Target, a bacterial sulfotransferase family protein: MKTRKVFCLGFQKTGTSSLGLALEKLGYRVAGYYQFRDYGKNFDTTWDDLRDRALATAQDFDAAQDTPWPLLYRDLDTAFPGSRFIHITRARDAWIDSARKDFADHPNAIHQLIYGSPYPLGHEEAWLARYDRHNAEVQAYFADRPDDFISLDLNKGEVNWTNLCRFLGDPEPGLPWPHANTRRVKSLKMKYYRMLNRLGLQA

Starting minibinder: MTKEELEELKEEFRLIVKLNNGEPLTDEKREKLKERYAGKVFGPYMTDRELNEMYDELDAKDLEDLYSEEELKAWKK

A model of the two together, with the target as the first chain:
Amino acid sequence: MKTRKVFCLGFQKTGTSSLGLALEKLGYRVAGYYQFRDYGKNFDTTWDDLRDRALATAQDFDAAQDTPWPLLYRDLDTAFPGSRFIHITRARDAWIDSARKDFADHPNAIHQLIYGSPYPLGHEEAWLARYDRHNAEVQAYFADRPDDFISLDLNKGEVNWTNLCRFLGDPEPGLPWPHANTRRVKSLKMKYYRMLNRLGLQA
Amino acid sequence: MTKEELEELKEEFRLIVKLNNGEPLTDEKREKLKERYAGKVFGPYMTDRELNEMYDELDAKDLEDLYSEEELKAWKK
């Protein structure tokens, strides 16, 4: 078990899946969306629900990335002193394009809490405004804490082994940087959608 | 994911593959599955990273259970 927790504060669709895979290669046990997946269909879900689940989940993990972890940085910082935080930014037009492609008009209660709408199609301004606000708020919150916080620009190639391992104090593993969206993983996602369709559940 | 979560996800995909291949279900189990998956229209139940994590832990039997021979041949390198 690592002694200092690591929380990724980049929003979904900024390359955080690859960062999570990289952390796993370094020996971190990484939490993500999986621990929150049942909340997505429950529109009675509150921020208190998400916070409480995150604090409990983090007891069993060394790191976390993905929705809703980035939004909870204040609670995580307070609950786990000595944690390190990794922010990733992506050009806003590329970010919203990726969000539209993945989420379309499919409702999610956690997205409703984060963005004020349950999906991005037709709500892009609200999604972009929240994205911009989050990135600014995170950087302001950690402004004088370079030992605890790093901000990496995906478009400048800053999300890489050199920057990650220097920040964490871990040796570089001698592996290529991970690629999350592979043909094999895409095949699994398509099997899931096919199953939903066969059950008559997909809209 | 924890070790228990990884095994749970593997078993979930075994069920998914069986259902996609036309495995017969009792009416009771069919209704339980509909209830379990109702309202889960936001992407897969899991993300790309979690699927990669599961994939990296698949042994040879897991691969044969979850992928067709055509898929496995197409991805050999």

All structures and effects on binding described here were computed rather than measured.

## Mutant 1: p.Glu53Leu

Glu53, in binder helix 3, lay close to the like-charged target Glu24. The p.Glu53Leu variant was predicted to bind more avidly than the starting design, and it became the working design. Leu53 rested against target Leu21 and Glu24. The mutation probably helped by replacing a repulsion between two carboxylates with nonpolar contact.

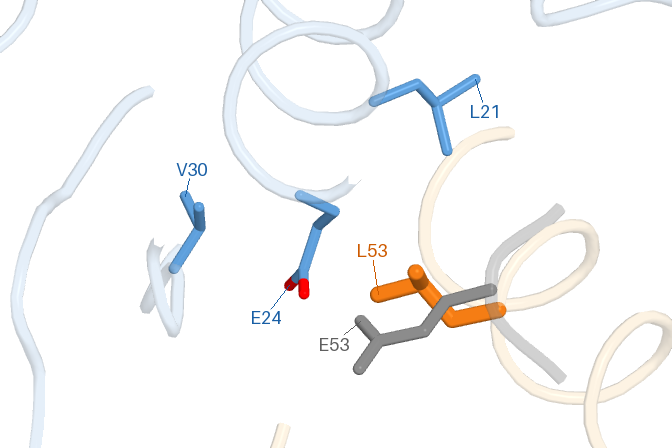
The p.Glu53Leu site, with the old side chain in gray, the new one in orange, and target Leu21, Glu24 and Val30 in blue. In every panel, a dashed line is a polar contact in that particular model; only those that persist from model to model count as bonds in the text.

## Mutant 2: p.Glu50Ala

Glu50, also in binder helix 3, lay against target Tyr34 and hydrogen-bonded to its backbone. For p.Glu50Ala, the computed result was a large loss of binding relative to the working design. Ala50 made no lasting target contact, and binder Met1 and Thr2 lost contacts too. A methyl group cannot accept a hydrogen bond, and that bond may have steadied this whole edge of the interface.

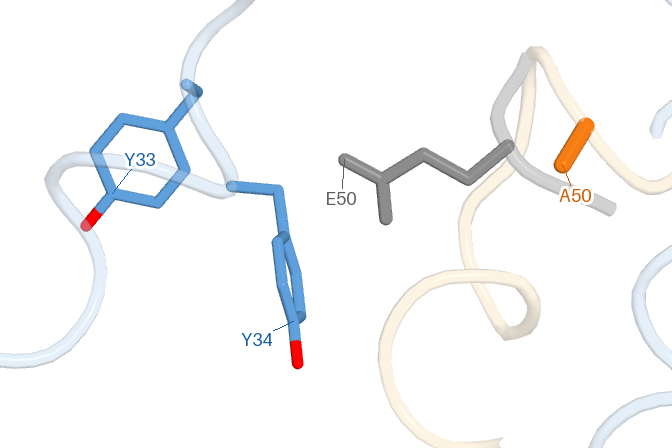
The p.Glu50Ala site with target Tyr33 and Tyr34.

## Mutant 3: p.Pro44Leu

Pro44, in the binder loop before helix 3, touched target Phe103, while its backbone hydrogen-bonded to target Tyr33 and Asn108. The p.Pro44Leu mutation was predicted to strengthen binding, and it joined p.Glu53Leu in the working design. Leu44 kept the backbone bond to Tyr33 and nestled against target Phe103, His106 and Asn108. Its longer nonpolar side chain probably covered this patch more fully, outweighing the lost bond to Asn108.

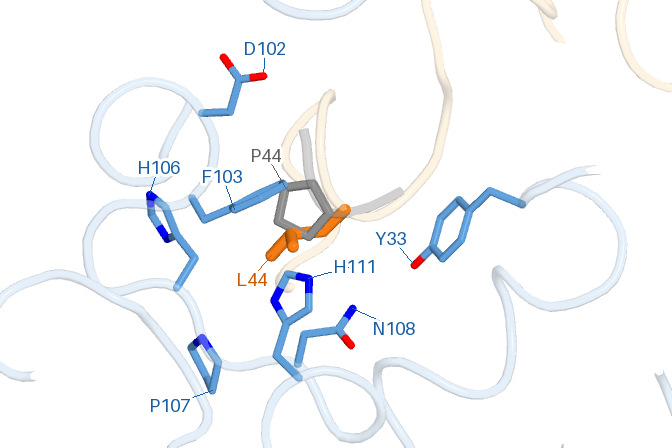
The p.Pro44Leu site with target residues including Tyr33, Phe103, His106 and Asn108.

## Mutant 4: p.Lys76Glu

Lys76, near the binder's C-terminus, had no persistent contact with the target. Versus the working design, p.Lys76Glu was predicted to be an about equally good binder, and it was not kept. Glu76 found no partner either, which probably explains why reversing the charge mattered so little.

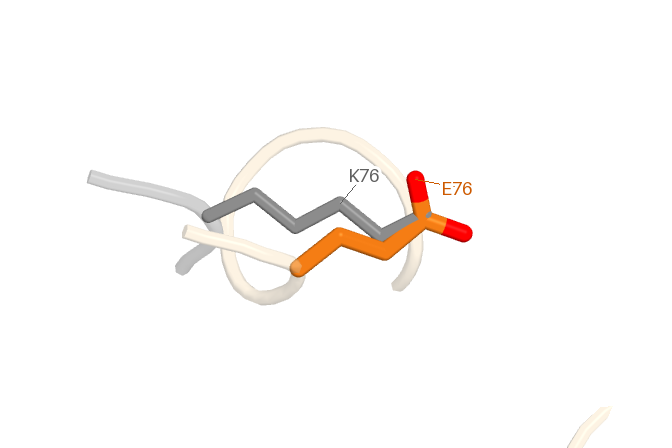
The p.Lys76Glu site, with no target residue near enough to be drawn.

## Mutant 5: p.Ala74Gly

Ala74, in binder helix 5, only grazed target Arg183. The p.Ala74Gly variant was expected to bind about as well as the working design and was set aside. The Gly74 backbone hydrogen-bonded to Arg183, while binder Tyr45 lost its hydrogen bond to target Arg37. Such gains and losses may have cancelled out.

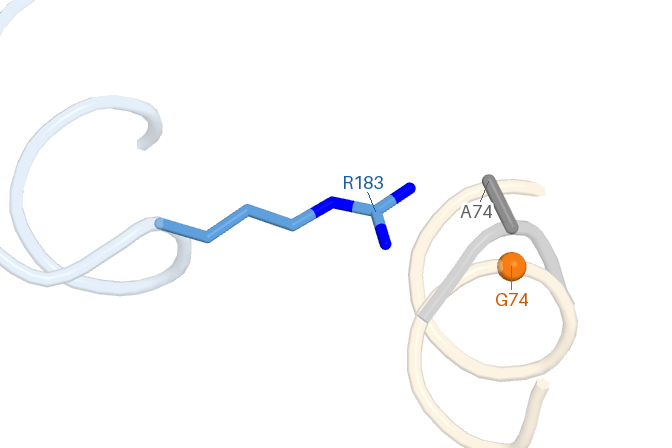
The p.Ala74Gly site with target Arg183.

## Mutant 6: p.Arg36Lys

Arg36, in binder helix 2, made marginal contact with target Lys41. Modelled binding for p.Arg36Lys came out roughly level with the working design, which stayed unchanged. Lys36 had no regular target partner. Exchanging one positive side chain for another at the rim of the interface presumably altered little.

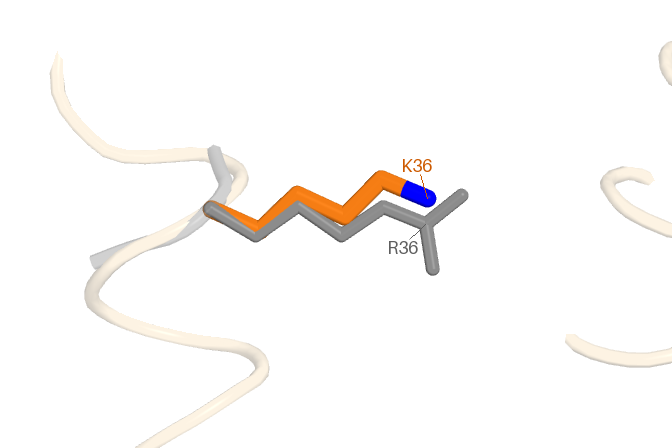
The p.Arg36Lys site, with no target residue within drawing distance.

## Mutant 7: p.Val17Ile

Val17, in binder helix 1, brushed target Lys191. The p.Val17Ile mutation was predicted to weaken binding greatly and was dropped. Ile17 pressed against target Met195 and the binder moved, so that its Ile16 and Asn20 lost their contacts with target Lys191 and its Leu19 left Met195. The original arrangement may have had no room for even one extra carbon.

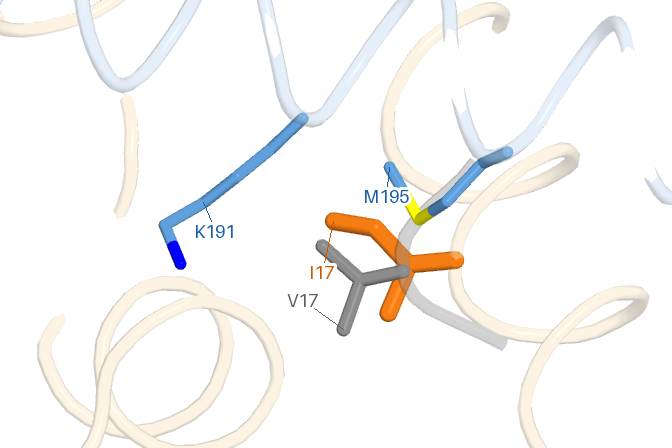
The p.Val17Ile site with target Lys191 and Met195.

## Mutant 8: p.Tyr37Ile

Tyr37, in binder helix 2, lay across target Tyr192, Met195 and Leu196. Versus the working design, p.Tyr37Ile was predicted to be the weaker binder, and it was not adopted. Ile37 only skimmed target Met195 and Leu199, and the backbone of binder Lys40 lost its hydrogen bond to target Tyr192. Isoleucine preserved the hydrophobic character but apparently lacked the reach and broad face of the ring.

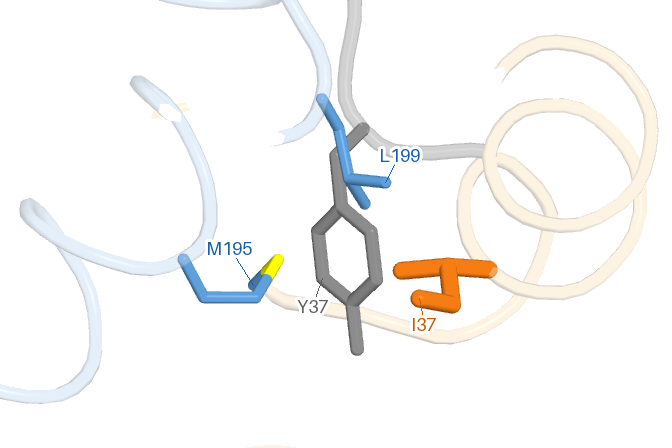
The p.Tyr37Ile site with target Met195 and Leu199, the old binder overlaid on the new pose.

## Mutant 9: p.Tyr37Glu

Binder Tyr37, with its contacts to target Tyr192, Met195 and Leu196, was next replaced by an acidic residue. The p.Tyr37Glu variant was expected to bind far less avidly than the working design, so tyrosine stayed. Glu37 touched target Leu201 instead, and the binder settled in a different position. A carboxylate is costly to bury against nonpolar residues, which may be why it fared worse than isoleucine.

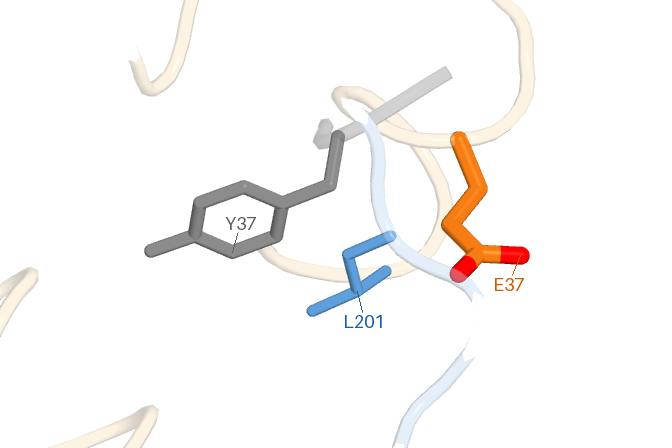
The p.Tyr37Glu site with target Leu201, the old binder overlaid on the new pose.

## Mutant 10: p.Ile16Lys

Ile16, in binder helix 1, sat against target Lys191, Tyr192 and Met195. For p.Ile16Lys, the computed result was a large loss of binding relative to the working design, and the mutation was discarded. The mutant could not be placed reliably on the target, so its contacts were unknown. Plausibly, lysine put a charge into a largely nonpolar site, beside the already positive Lys191.

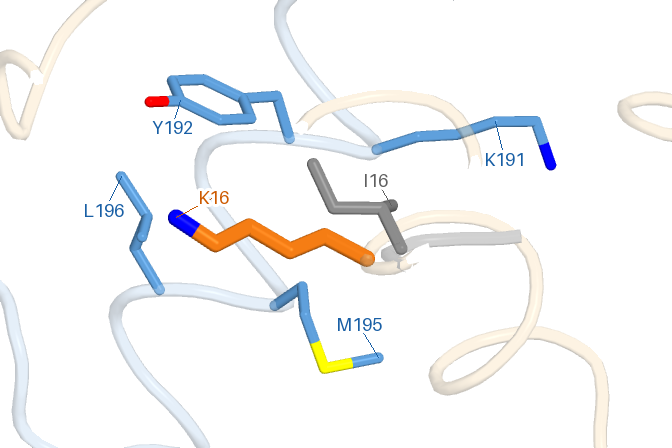
The p.Ile16Lys site with target Lys191, Tyr192, Met195 and Leu196.

## Mutant 11: p.Tyr55Phe

Tyr55, in binder helix 3, leaned on target Arg184 and hydrogen-bonded to it. The p.Tyr55Phe mutation was predicted to weaken binding sharply and was not carried forward. Phe55 touched target Arg184 and Leu188 but had no hydroxyl to make the bond. Farther away, binder Tyr37 lost contact with target Tyr192 and Leu196, suggesting that the hydroxyl had helped to align the binder along this target helix.

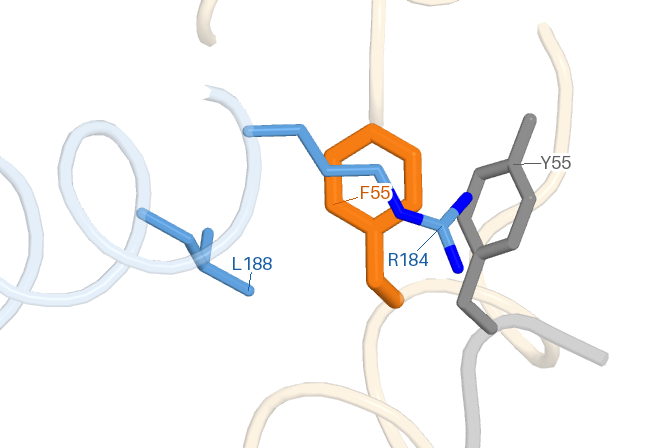
The p.Tyr55Phe site with target Arg184 and Leu188.

## Mutant 12: p.Lys77Tyr

Lys77, the binder's C-terminal residue, had no stable partner on the target. Versus the working design, p.Lys77Tyr was modelled as a comparable binder and was left out. Tyr77 did not engage the target consistently either. An aromatic ring probably offered little at a chain end with no surface to settle on.

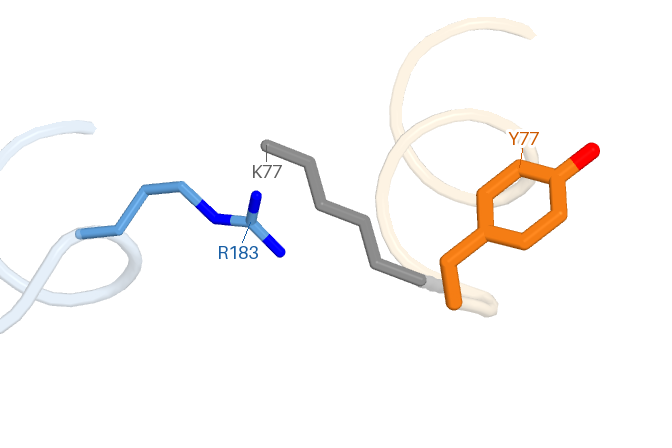
The p.Lys77Tyr site with target Arg183.

## Mutant 13: p.Glu50Leu

Binder Glu50, which contacted target Tyr34 and hydrogen-bonded to its backbone, was this time changed to leucine. The p.Glu50Leu variant was predicted to bind much less avidly than the working design and was dropped. Leu50 held no target contact, the binder shifted, and its Met1, Thr2 and Glu5 lost interactions. Since neither alanine nor the bulkier leucine could stand in, the position probably depended on the hydrogen-bonding carboxylate more than on size.

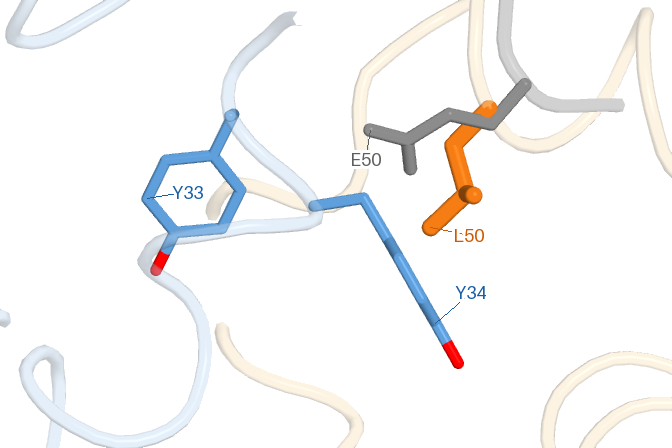
The p.Glu50Leu site with target Tyr33 and Tyr34.

## Mutant 14: p.Arg49Gln

Arg49, in binder helix 3, reached in among target Ser17, Gly20, Leu21, Val30 and Gln65. It formed a salt bridge with target Glu24 and hydrogen bonds to the target backbone at Val30 and Ala31. Computed binding for p.Arg49Gln fell far below that of the working design, so arginine was retained. Gln49 made only glancing contact with target Ser17, Glu24, Val30 and Gln65. Being shorter and neutral, it apparently could neither fill the pocket nor reproduce the guanidinium group's polar interactions.

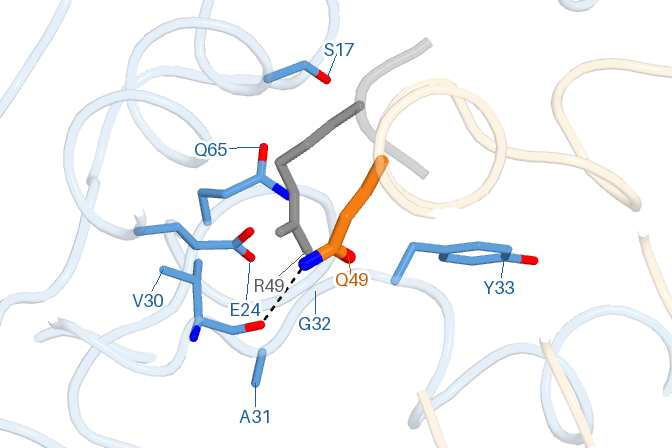
The p.Arg49Gln site with target residues including Ser17, Glu24, Val30, Ala31 and Gln65.

## Mutant 15: p.Trp75Ile

Trp75, in binder helix 5, covered target Arg183, Arg184 and Ser187. The p.Trp75Ile mutation was predicted to leave binding essentially unchanged and was not kept. Ile75 still touched both arginines, and binder Asp56 gained a salt bridge to Arg184, although binder Tyr67 lost contacts. A smaller hydrophobic side chain seemed sufficient, perhaps helped by the new charge pair.

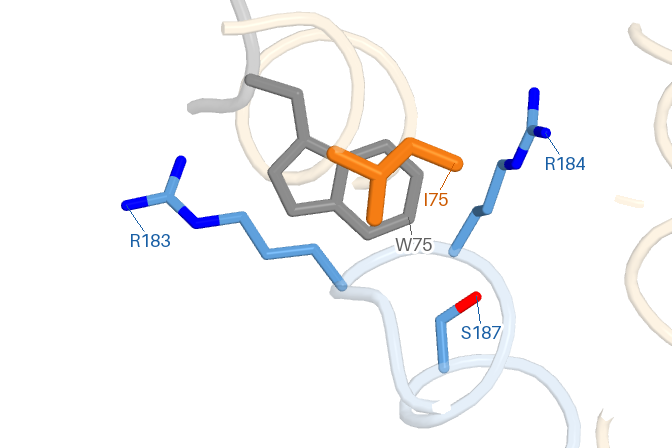
The p.Trp75Ile site with target Arg183, Arg184 and Ser187.

## Mutant 16: p.Tyr67Ile

Tyr67, in the binder loop before helix 5, rested on target Leu188 and Lys191 and hydrogen-bonded to the backbone of target Arg184. Versus the working design, p.Tyr67Ile was predicted to be much the weaker binder, and it was discarded. Ile67 scarcely reached Lys191, and binder helix 1 slipped much as it had with p.Val17Ile. Loss of the ring may have mattered more than loss of the hydrogen bond, which had also disappeared in p.Trp75Ile at no evident cost.

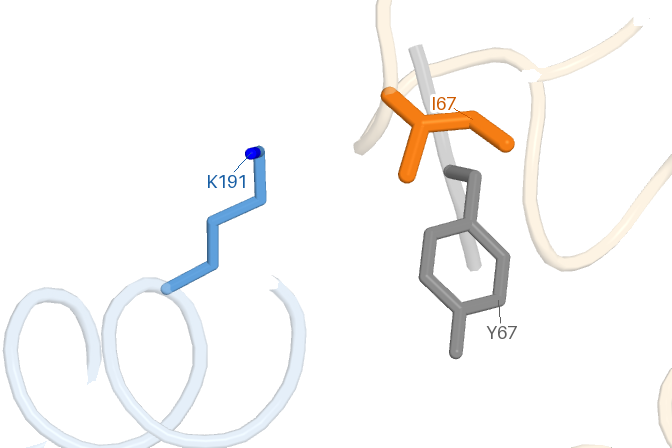
The p.Tyr67Ile site with target Lys191, the old binder overlaid on the new pose.

## Mutant 17: p.Asn20Tyr

Asn20, in binder helix 1, hydrogen-bonded to the target backbone at Lys191 and Met195 and touched target Arg194 and Met195, while its own backbone bonded to target Arg198. The p.Asn20Tyr variant was expected to bind far less avidly than the working design and was not adopted. Tyr20 lay against Met195 and Arg198 and hydrogen-bonded to the latter, but the bonds to the target backbone were gone and the binder was displaced. The ring was probably too large for a site that suited a compact amide.

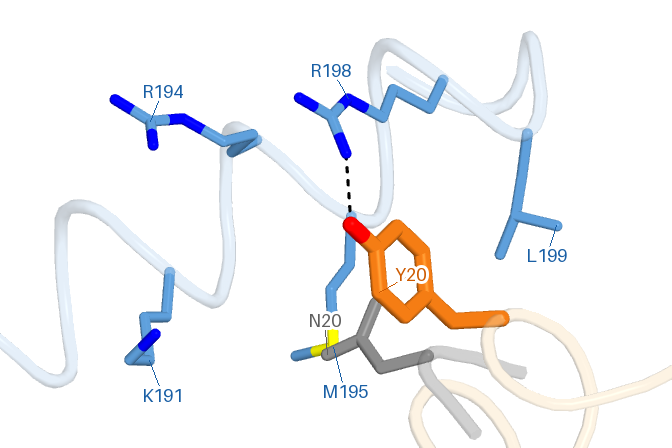
The p.Asn20Tyr site with target Lys191, Arg194, Met195, Arg198 and Leu199.

## The resulting design

The best design overall combined p.Glu53Leu and p.Pro44Leu, and it was predicted to bind far better than the starting design, with a confidently modelled interface.

Final sequence: MTKEELEELKEEFRLIVKLNNGEPLTDEKREKLKERYAGKVFGLYMTDRELNLMYDELDAKDLEDLYSEEELKAWKK

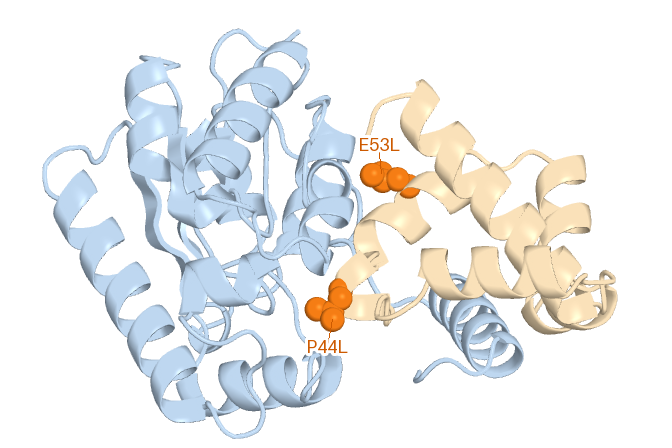
The whole final complex, with the target in pale blue, the binder in pale orange, and the side chains from p.Pro44Leu and p.Glu53Leu as orange spheres.

## What the predictions favored

Along the target helix running from Arg183 to Leu199, the predictions favored closely fitted side chains: nonpolar Ile16, small Val17 and aromatic Tyr37 and Tyr67 on the binder, with hydrogen bonds from its Asn20 amide and Tyr55 hydroxyl. Elsewhere, they favored two charged anchors in binder helix 3, Arg49 in the pocket beside target Glu24 and Glu50 at the backbone of target Tyr34. Leucine suited binder position 53, beside target Leu21 and Glu24, and position 44, against target Phe103 and His106.

The substitutions tried at binder positions 36 and 74 to 77 made little predicted difference. The changes to avoid were an acid at position 53 facing target Glu24, a charge in the nonpolar sites at 16 and 37, extra bulk at 17 and 20, loss of the rings at 37 and 67, and removal of the hydrogen-bonding groups of Arg49, Glu50 and Tyr55.